Nanobody variants against Bacillus serine O-acetyltransferase

The target is serine O-acetyltransferase from Bacillus, possibly a single domain of it: HILYKLDIPLMPRLMSEYAHSKTGIDIHPGAKIDTNFFIDHGTGIVIGQTSIIGKNVKIYQGVTLGALSIKNSNKYNQTEKQRHPTIEDDVTIYAGATILGGDTIIGRGTVIGGNVWVTKSIPSYSKVVNLPNIQIQSSRL

The starting nanobody, numbered sequentially along the chain as the target is: QVQLQESGGGLVQPGGSLRLSCAASGSDSIIPKMGWYRQPPGKQREWVATILYRGTTNYADSVKGRFAISRDNAKNTVYLQMNDLKPEDTAVYYCNAKTYTESSWGQGTQVTVSS

Computed backbone of the complex, before any changes:
């Protein structure tokens, strides 16, 4: 396990490009990230420009904090600049999870399980898991 | 079910100030995000400012440096201090509250800036 601690009140564009080239982590310099931001196994991570991340947040590889589609964001001519999620304090986001939308707020202390797809707000101290329904089809010719 | 009541609108001369208030009631939990939007005459509603429960703020470019959003979490009330008002700030101002499950709007308060 490789942990990256990011304690950055401001992140310039140059630091974002350097980190991406060295780590495979794409954090937009416009993101507002509070103290003790930890990245574990940090590759394939994308954090969009208007993300807001609270204190003591931990994320794993392949996590995306992204926007919903442009068509959805133009509904009712709403012009709020925030198009990426808000992650409150003490949230853990496990590998491969995707969290989308400027109206999406992940409540304090919530654990987002691996490979879940979240487009709606989650209350504080929740646990979100993906319970896949897989089919096993044997291909005997 | 969150209910919102705006107040503090009125008529003011250019360069003047107003302070809007919006009290929220009916929420069983904290309200993570509150904000102000406005609808100028003949135009669509546009975003003005938002504030998170923890105090993080964001502003539209047109109001940065002139408007200040704040909140009192004990009273579930959000405020918008509007300074150096201009005629283009004339609009109905709407309070918005976003919980984890729903988004609620107030009825609006009129702000008119004219000489």
């Amino acid at each position: 396990h490789i942990l990256y601690k990011l304690d950055i009140p401001l992140m310039p564009r140059l630091m974002s490009e350097y980190a991406h080239s060295k780590t495979g982590i794409d954090i937009h310099p416009g993101a507002k990230i509070d103290t003790n931001f930890f990245i574990d196994h940090g590759t394939g991570i994308v954090i969009g420009q208007t993300s807001i991340i609270g204190k003591n947040v931990k994320i794993y590889q392949g996590v995306t904090l992204g926007a919903l589609s442009i068509k959805n964001s133009n509904k009712y001519n709403q012009t709020e600049k925030q198009r990426h999620p808000t992650i409150e304090d003490d949230v853990t986001i496990y590998a491969g999870a995707t969290i989308l939308g400027g109206d999406t707020i992940i409540g304090r202390g919530t654990v987002i399980g691996g490979n879940v797809w979240v487009t709606k707000s989650i209350p504080s101290y929740s646990k979100v898991v993906n319970l896949p329904n897989i089919q096993i089809q044997s291909s005997r010719l | 079910q969150v209910q919102l009541q705006e107040s503090g609108g009125g008529l003011v001369q250019p360069g003047g100030s107003l302070r809007l208030s919006c009290a929220a009631s009916g929420s069983d939990s904290i309200i993570p995000k509150m904000g102000w939007y406005r609808q100028p005459p003949g135009k669509q509603r546009e975003w003005v400012a938002t504030i998170l429960y923890r105090g993080t703020t964001n502003y539209a470019d047109s109001v940065k440096g002139r408007f200040a959003i704040s909140r009192d979490n004990a009273k579930n009330t959000v405020y918008l201090q509007m300074n150096d008002l201009k005629p283009e700030d004339t609009a109905v101002y709407y309070c918005n509250a976003k919980t984890y499950t729903e988004s609620s709007w107030g009825q609006g308060t009129q702000v008119t800036v004219s000489s």

All structures and outcomes here are computed predictions, and none has been measured.

The first variant, Y59G+Y100T, is predicted to bind far worse than the starting design, which remains the parent, the best design so far. In the parent, Y59 of CDR2 only grazes target K81. Y100 of CDR3 hydrogen-bonds to target E88 and S124 and lays its ring against I105, G107, S121, I122 and P123. The variant cannot be placed on the target with confidence. Threonine is probably too short to cover that patch, although glycine at 59 could also loosen the nanobody's fold.

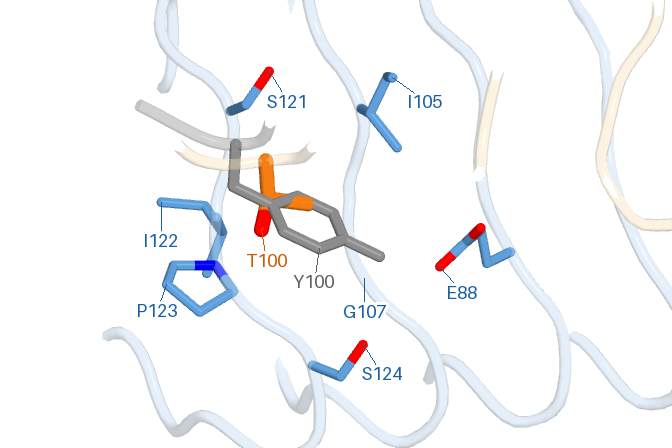
Y100T beside target E88, I105, G107 and S121 to S124, with the old side chain in gray, the new one in orange and target residues in blue. These views use one predicted model apiece and draw its polar contacts as dashes; the description keeps to bonds found in a majority of the models.

With P32G+R54M, the modelled interface deteriorates sharply and no reliable binding mode emerges. The nanobody's P32, in CDR1, rests against target I105, while its R54, in CDR2, forms salt bridges with target D34 and D89. Glycine gives up both the contact surface and the stiffness of proline, and methionine has no charge to offer the aspartates. Either swap could account for the loss.

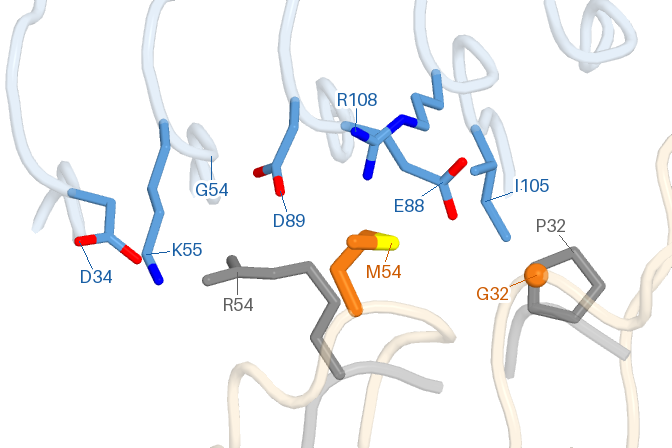
R54M and P32G, with target D34, D89, I105 and nearby residues.

K98L comes out behind in the prediction. K98 sits in CDR3 and only brushes target E80 and D103, yet with leucine there the nanobody's placement becomes uncertain. Such light contacts explain little. Both target residues are acidic, however, so the lysine may supply a longer-range attraction that leucine cannot.

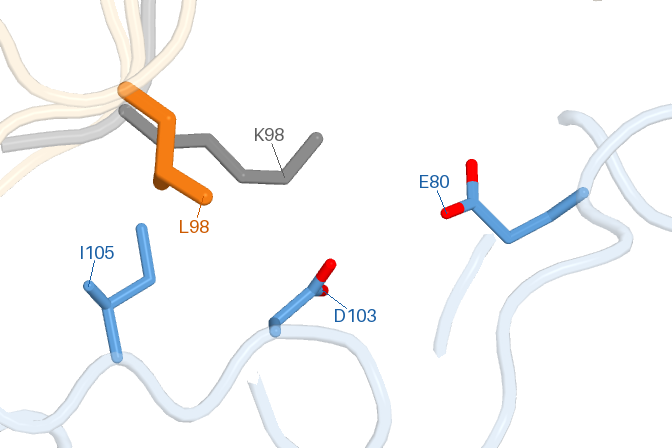
K98L near target E80, D103 and I105.

P32G+T50R is predicted to bind much worse, and the variant finds no dependable position on the target. It removes the nanobody's proline from target I105 and puts arginine in CDR2 where T50 had faint contact with target E80. A positive charge near a glutamate looks reasonable, but arginine needs far more room than threonine. Since P32G comes with it, the effect of that bulk cannot be separated out.

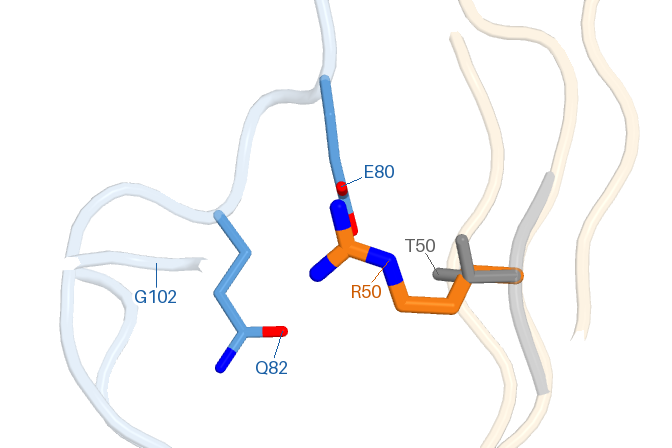
T50R laid onto the parent's pose, with target E80, Q82 and G102.

K33N+R54Y falls far behind the parent in the prediction. K33 of CDR1 makes a salt bridge with target E80, hydrogen-bonds to Q82 and leans on I105. The nanobody's R54 pairs with target D34 and D89. Asparagine and tyrosine can both form hydrogen bonds, but neither is charged, and asparagine lacks lysine's reach. The variant has no trustworthy docked structure, plausibly because it loses positive charge at two acidic sites at once.

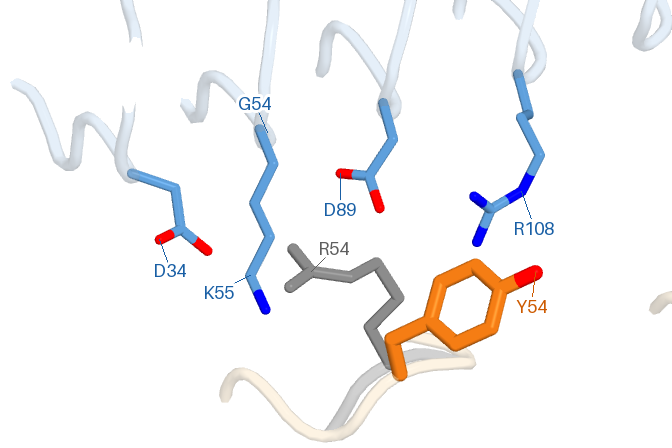
R54Y laid onto the parent's pose, with target D34, G54, K55, D89 and R108.

T50S+Y59F leaves predicted binding about the same, and the parent is kept. In CDR2, serine at 50 turns the threonine's marginal contact with target E80 into a hydrogen bond, while phenylalanine at 59 gives up the tyrosine's glancing contact with target K81. Unless the two effects cancel, neither the methyl group of T50 nor the hydroxyl of Y59 seems to matter much.

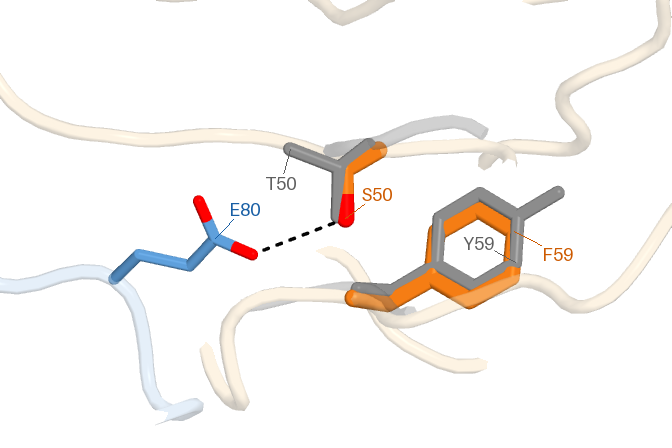
T50S and Y59F, with target E80.

For P32W+T50R, the modelled interface deteriorates greatly. The parent has compact residues at both positions, with P32 against target I105 and T50 at the margin of target E80. Tryptophan could in principle cover more of the isoleucine, but no convincing complex forms. Two much larger side chains may simply hold the surfaces apart, and their separate contributions are unknown.

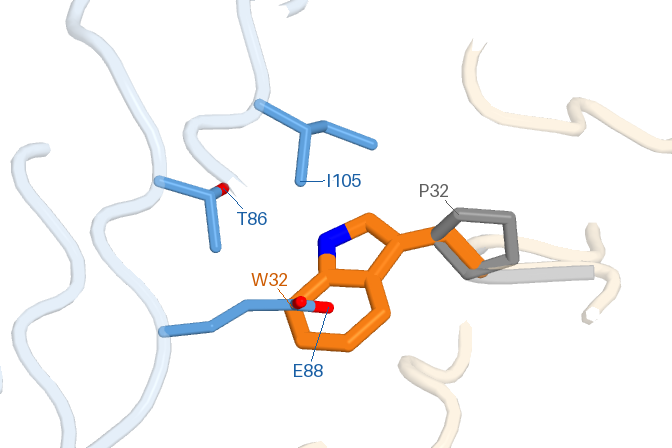
P32W laid onto the parent's pose, with target T86, E88 and I105.

K33L is predicted to bind worse and leaves the binding mode unresolved. Leucine could in principle replace the greasy contact that the stem of this CDR1 lysine makes with target I105. It cannot replace the salt bridge to target E80 or the hydrogen bond to Q82. This single swap suggests that the lysine's charged tip matters and that hydrophobic contact alone is not enough.

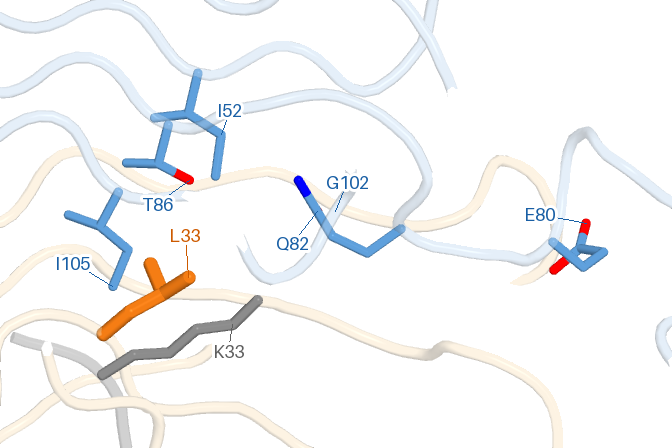
K33L among target I52, E80, Q82, T86, G102 and I105.

L52M+N58A comes out ahead in the prediction and becomes the parent. Both positions are in CDR2. The nanobody's L52 touched target I52, and methionine keeps that contact while extending to target T86 and E88. N58 hydrogen-bonded to target K32, whereas alanine sits against both K32 and I52 of the target.

The pose also shifts. The nanobody's T50 now meets target I52, and its K33 trades the salt bridge with target E80 for a hydrogen bond and close contact with T86. Framework residue W47 no longer lies against target T79 and E80. A plausible reading is that CDR2 settles more snugly around target I52, though this variant alone cannot say which swap is responsible.

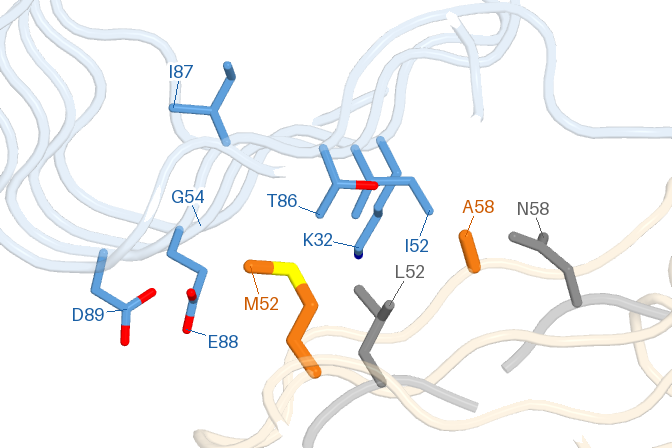
L52M and N58A, with target K32, I52, T86, E88 and their neighbours.

Made on this new parent, P32A is predicted to bind far worse, with no credible placement on the target. The nanobody's P32 lies against target I105, and alanine offers less surface and more backbone freedom. The size of the loss from one modest contact suggests that proline also shapes CDR1, perhaps positioning the adjacent K33. That would fit the poor predictions for the variants with glycine or tryptophan here, though those carried second swaps.

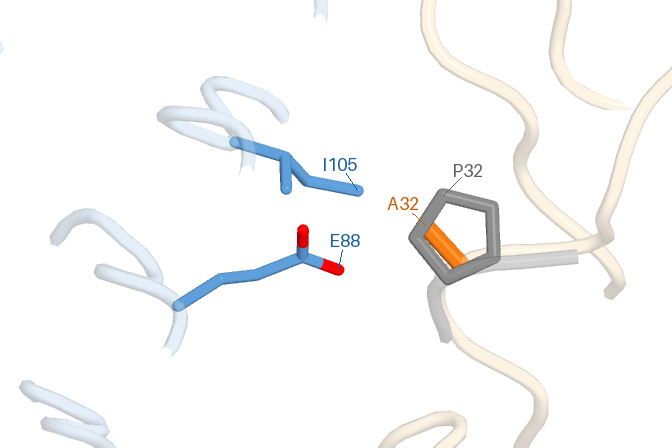
P32A next to target E88 and I105.

The modelled interface also deteriorates severely with T50H. In the parent, this CDR2 threonine is tucked against target I52, and with histidine the nanobody no longer docks in a well-defined way. The ring is probably too large for the space. Serine was tolerated here in the earlier pose and both arginine variants fared badly, which is consistent with a size limit.

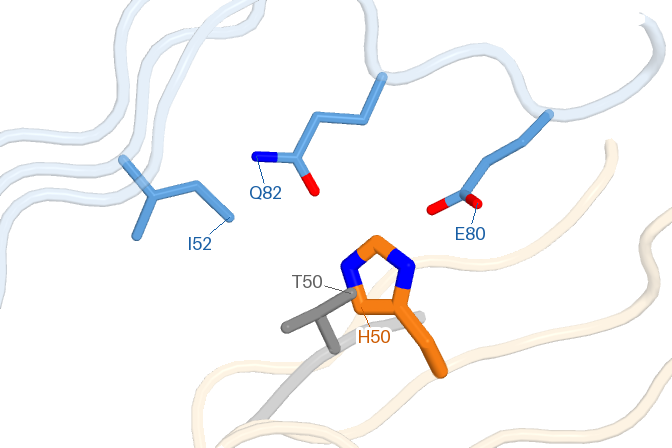
T50H with target I52, E80 and Q82.

Y100R comes out far behind in the prediction, and its position on the target is uncertain. The parent's tyrosine hydrogen-bonds to target E88 and S124 and fits against E88, I105, G107 and S121 to P123. Arginine might have paired with the glutamate, but a flexible, charged chain is probably a poor substitute for a rigid ring on a patch that is largely nonpolar.

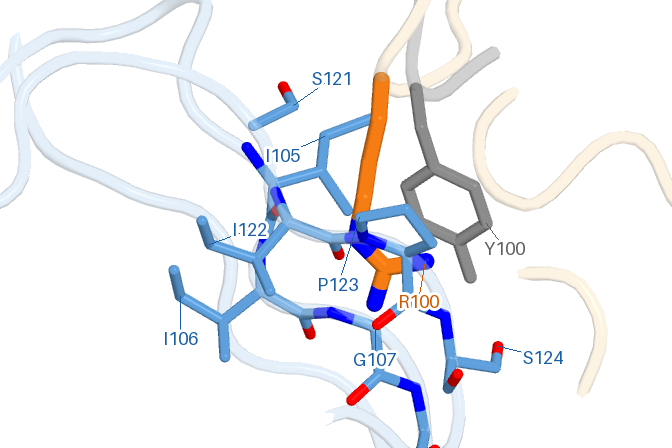
Y100R laid onto the parent's pose, with target I105 to R108 and S121 to S124.

K33V+Y100Q is predicted to bind much worse and yields no reliable complex. In this parent, the nanobody's K33 hydrogen-bonds to target Q82, T86 and the backbone of G102, and lies along T86 and I105. Valine can make none of those side-chain hydrogen bonds. Glutamine at 100 keeps a polar tip that might serve target E88 or S124, but loses the ring that covers I105 and P123. Both positions have already proved sensitive to single swaps, so both may contribute.

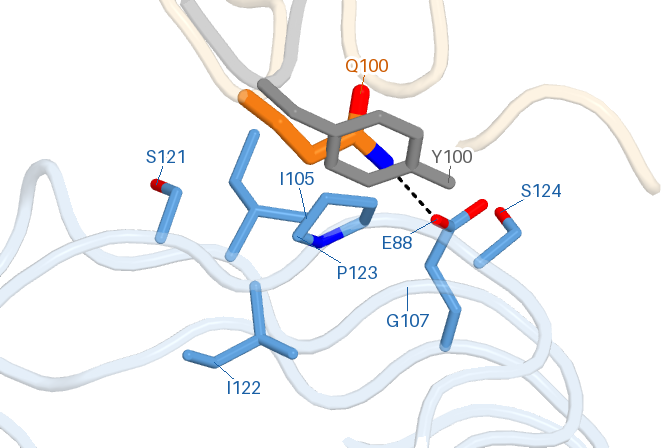
Y100Q with target E88, I105, G107 and S121 to S124.

With M52L, the modelled interface improves, and this variant becomes the parent. The restored CDR2 leucine contacts target I52 and T86 but gives up methionine's reach to E88. Elsewhere, the nanobody's T56 comes to rest on target G54, its K33 loses the hydrogen bond to the backbone of target G102, and its R54 loses the salt bridge with target D89. These contacts do not clearly explain the gain, though the branched, less flexible leucine may fit better. The design now differs from the start only by N58A, so that swap earns the credit for the net improvement.

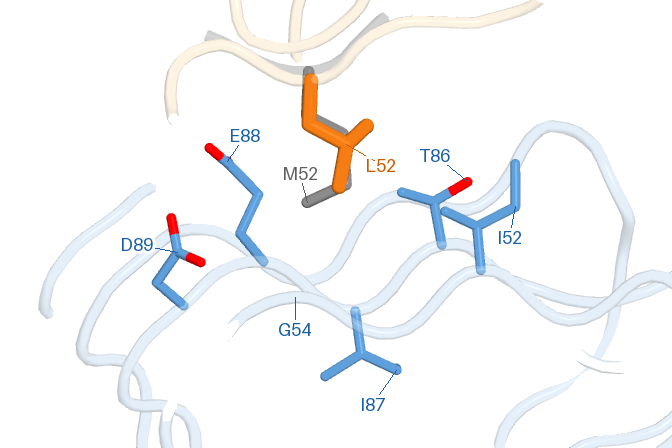
M52L with target I52, G54 and T86 to D89.

Y100F is predicted to bind worse. Phenylalanine keeps the CDR3 ring against target I105, G107, S121, I122 and P123, but the hydrogen bonds to E88 and S124 disappear. Only the hydroxyl has been removed, so the loss points to those bonds. The setback is smaller than with arginine and the nanobody stays docked, which suggests that the ring holds it in place and the hydroxyl adds to the predicted binding.

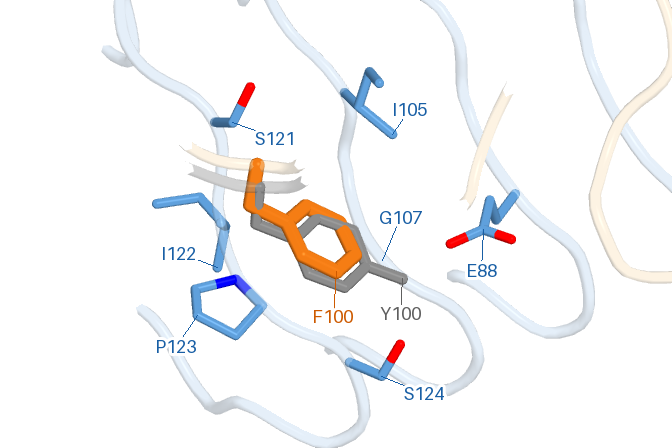
Y100F against target E88, I105, G107 and S121 to S124.

L52Q+T99V drops well behind the parent, a large predicted loss that leaves no clear binding mode. The nanobody's L52 sits against target I52 and T86, while T99 of CDR3 only skims target I105. Leucine and methionine both work at 52, so a polar amide beside the target's isoleucine is the likelier problem. Valine is close to threonine in shape, but an effect on the CDR3 loop cannot be excluded.

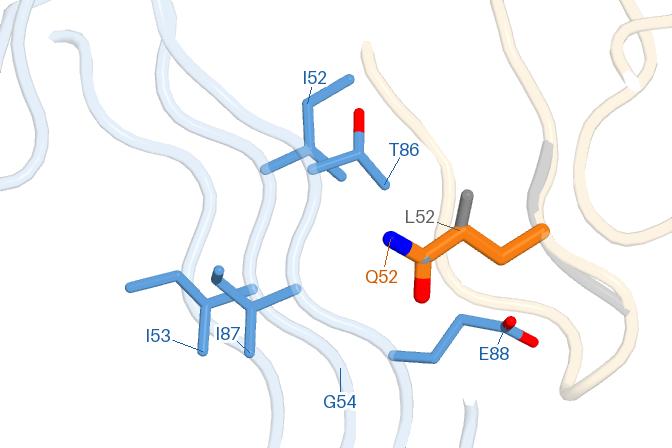
L52Q laid onto the parent's pose, with target I52 to G54 and T86 to E88.

G55V+T56I makes the modelled interface deteriorate steeply, and the nanobody's orientation becomes doubtful. In CDR2, G55 has only a passing contact with target K55, while T56 hydrogen-bonds to target D34 and sits against D34 and G54. Isoleucine removes the hydroxyl and presents a greasy group to the aspartate. Valine may also resist a loop turn that glycine makes easily. The pair does not reveal which matters more.

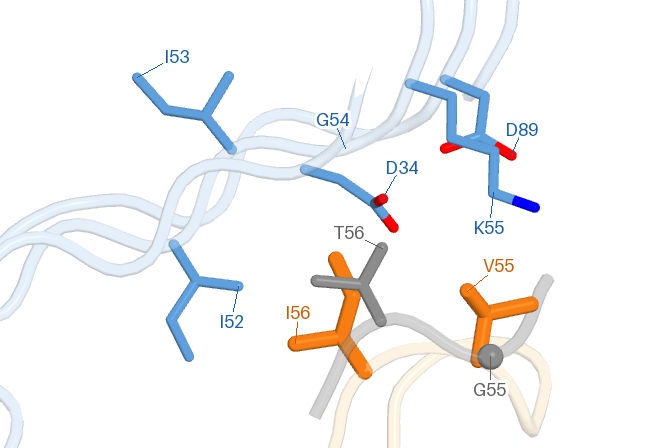
T56I and G55V, with target D34, I52 to K55 and D89.

A58N+K98N is predicted to bind far worse, although the nanobody stays docked. Asparagine at 58 in CDR2 touches target K32 and I52 as alanine did, but sets a larger, polar group against them. In CDR3, the parent's K98 forms a salt bridge with target D103, whereas asparagine there only grazes I105. The nanobody regains contact between its P32 and target I105, the bond from its K33 to the target G102 backbone, and the salt bridge from its R54 to target D89, while its T56 leaves target G54. Those recovered contacts evidently do not compensate. Undoing N58A and removing the charge at 98 probably both hurt, in line with the earlier results at each position.

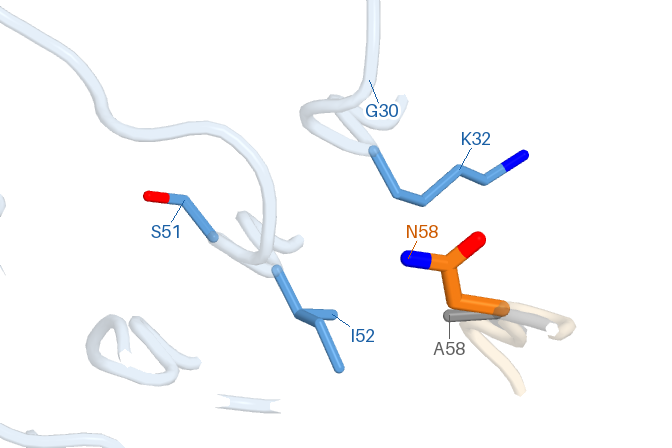
A58N beside target G30, K32, S51 and I52.

The best design overall is the starting nanobody with N58A alone. It is predicted to bind far better than the start, and its modelled interface is moderately confident.

Its sequence is: QVQLQESGGGLVQPGGSLRLSCAASGSDSIIPKMGWYRQPPGKQREWVATILYRGTTAYADSVKGRFAISRDNAKNTVYLQMNDLKPEDTAVYYCNAKTYTESSWGQGTQVTVSS

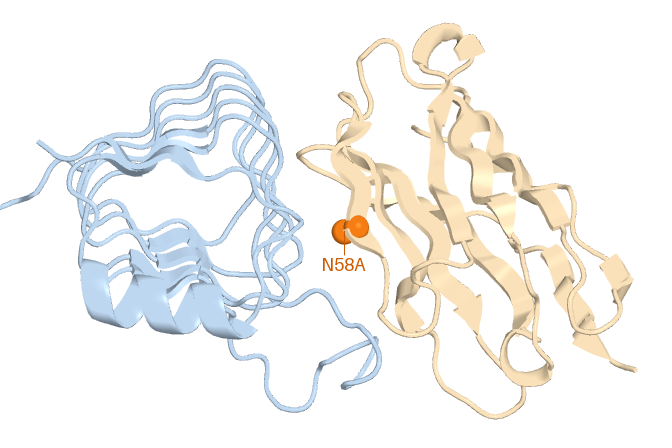
The final complex, with the target in pale blue, the nanobody in pale orange and the side chain that differs from the start as orange spheres.

The predictions favor a binder that covers two loop patches on this target. At the patch formed by target I105, G107 and S121 to P123, they favor tyrosine at nanobody position 100, with its ring for the surface and its hydroxyl for target E88 and S124. Around target I52, they favor a compact, mostly nonpolar CDR2 face: a small residue such as threonine at 50, leucine ahead of methionine at 52, and alanine ahead of asparagine at 58.

Around those patches, the predictions favor lysine at nanobody position 33 to reach target Q82 and T86, lysine at 98 to pair with target D103, and proline at 32, probably for loop shape. The nanobody's R54, G55 and T56 are best kept too, though they were only changed in paired swaps. T56 hydrogen-bonds to target D34, while R54 ends up against target D89 and close to the like charge of target R108. The changes to avoid are bulk at 50, polar amides facing target I52, neutral replacements for the two lysines, and loss of the proline at 32 or of either the ring or the hydroxyl at 100.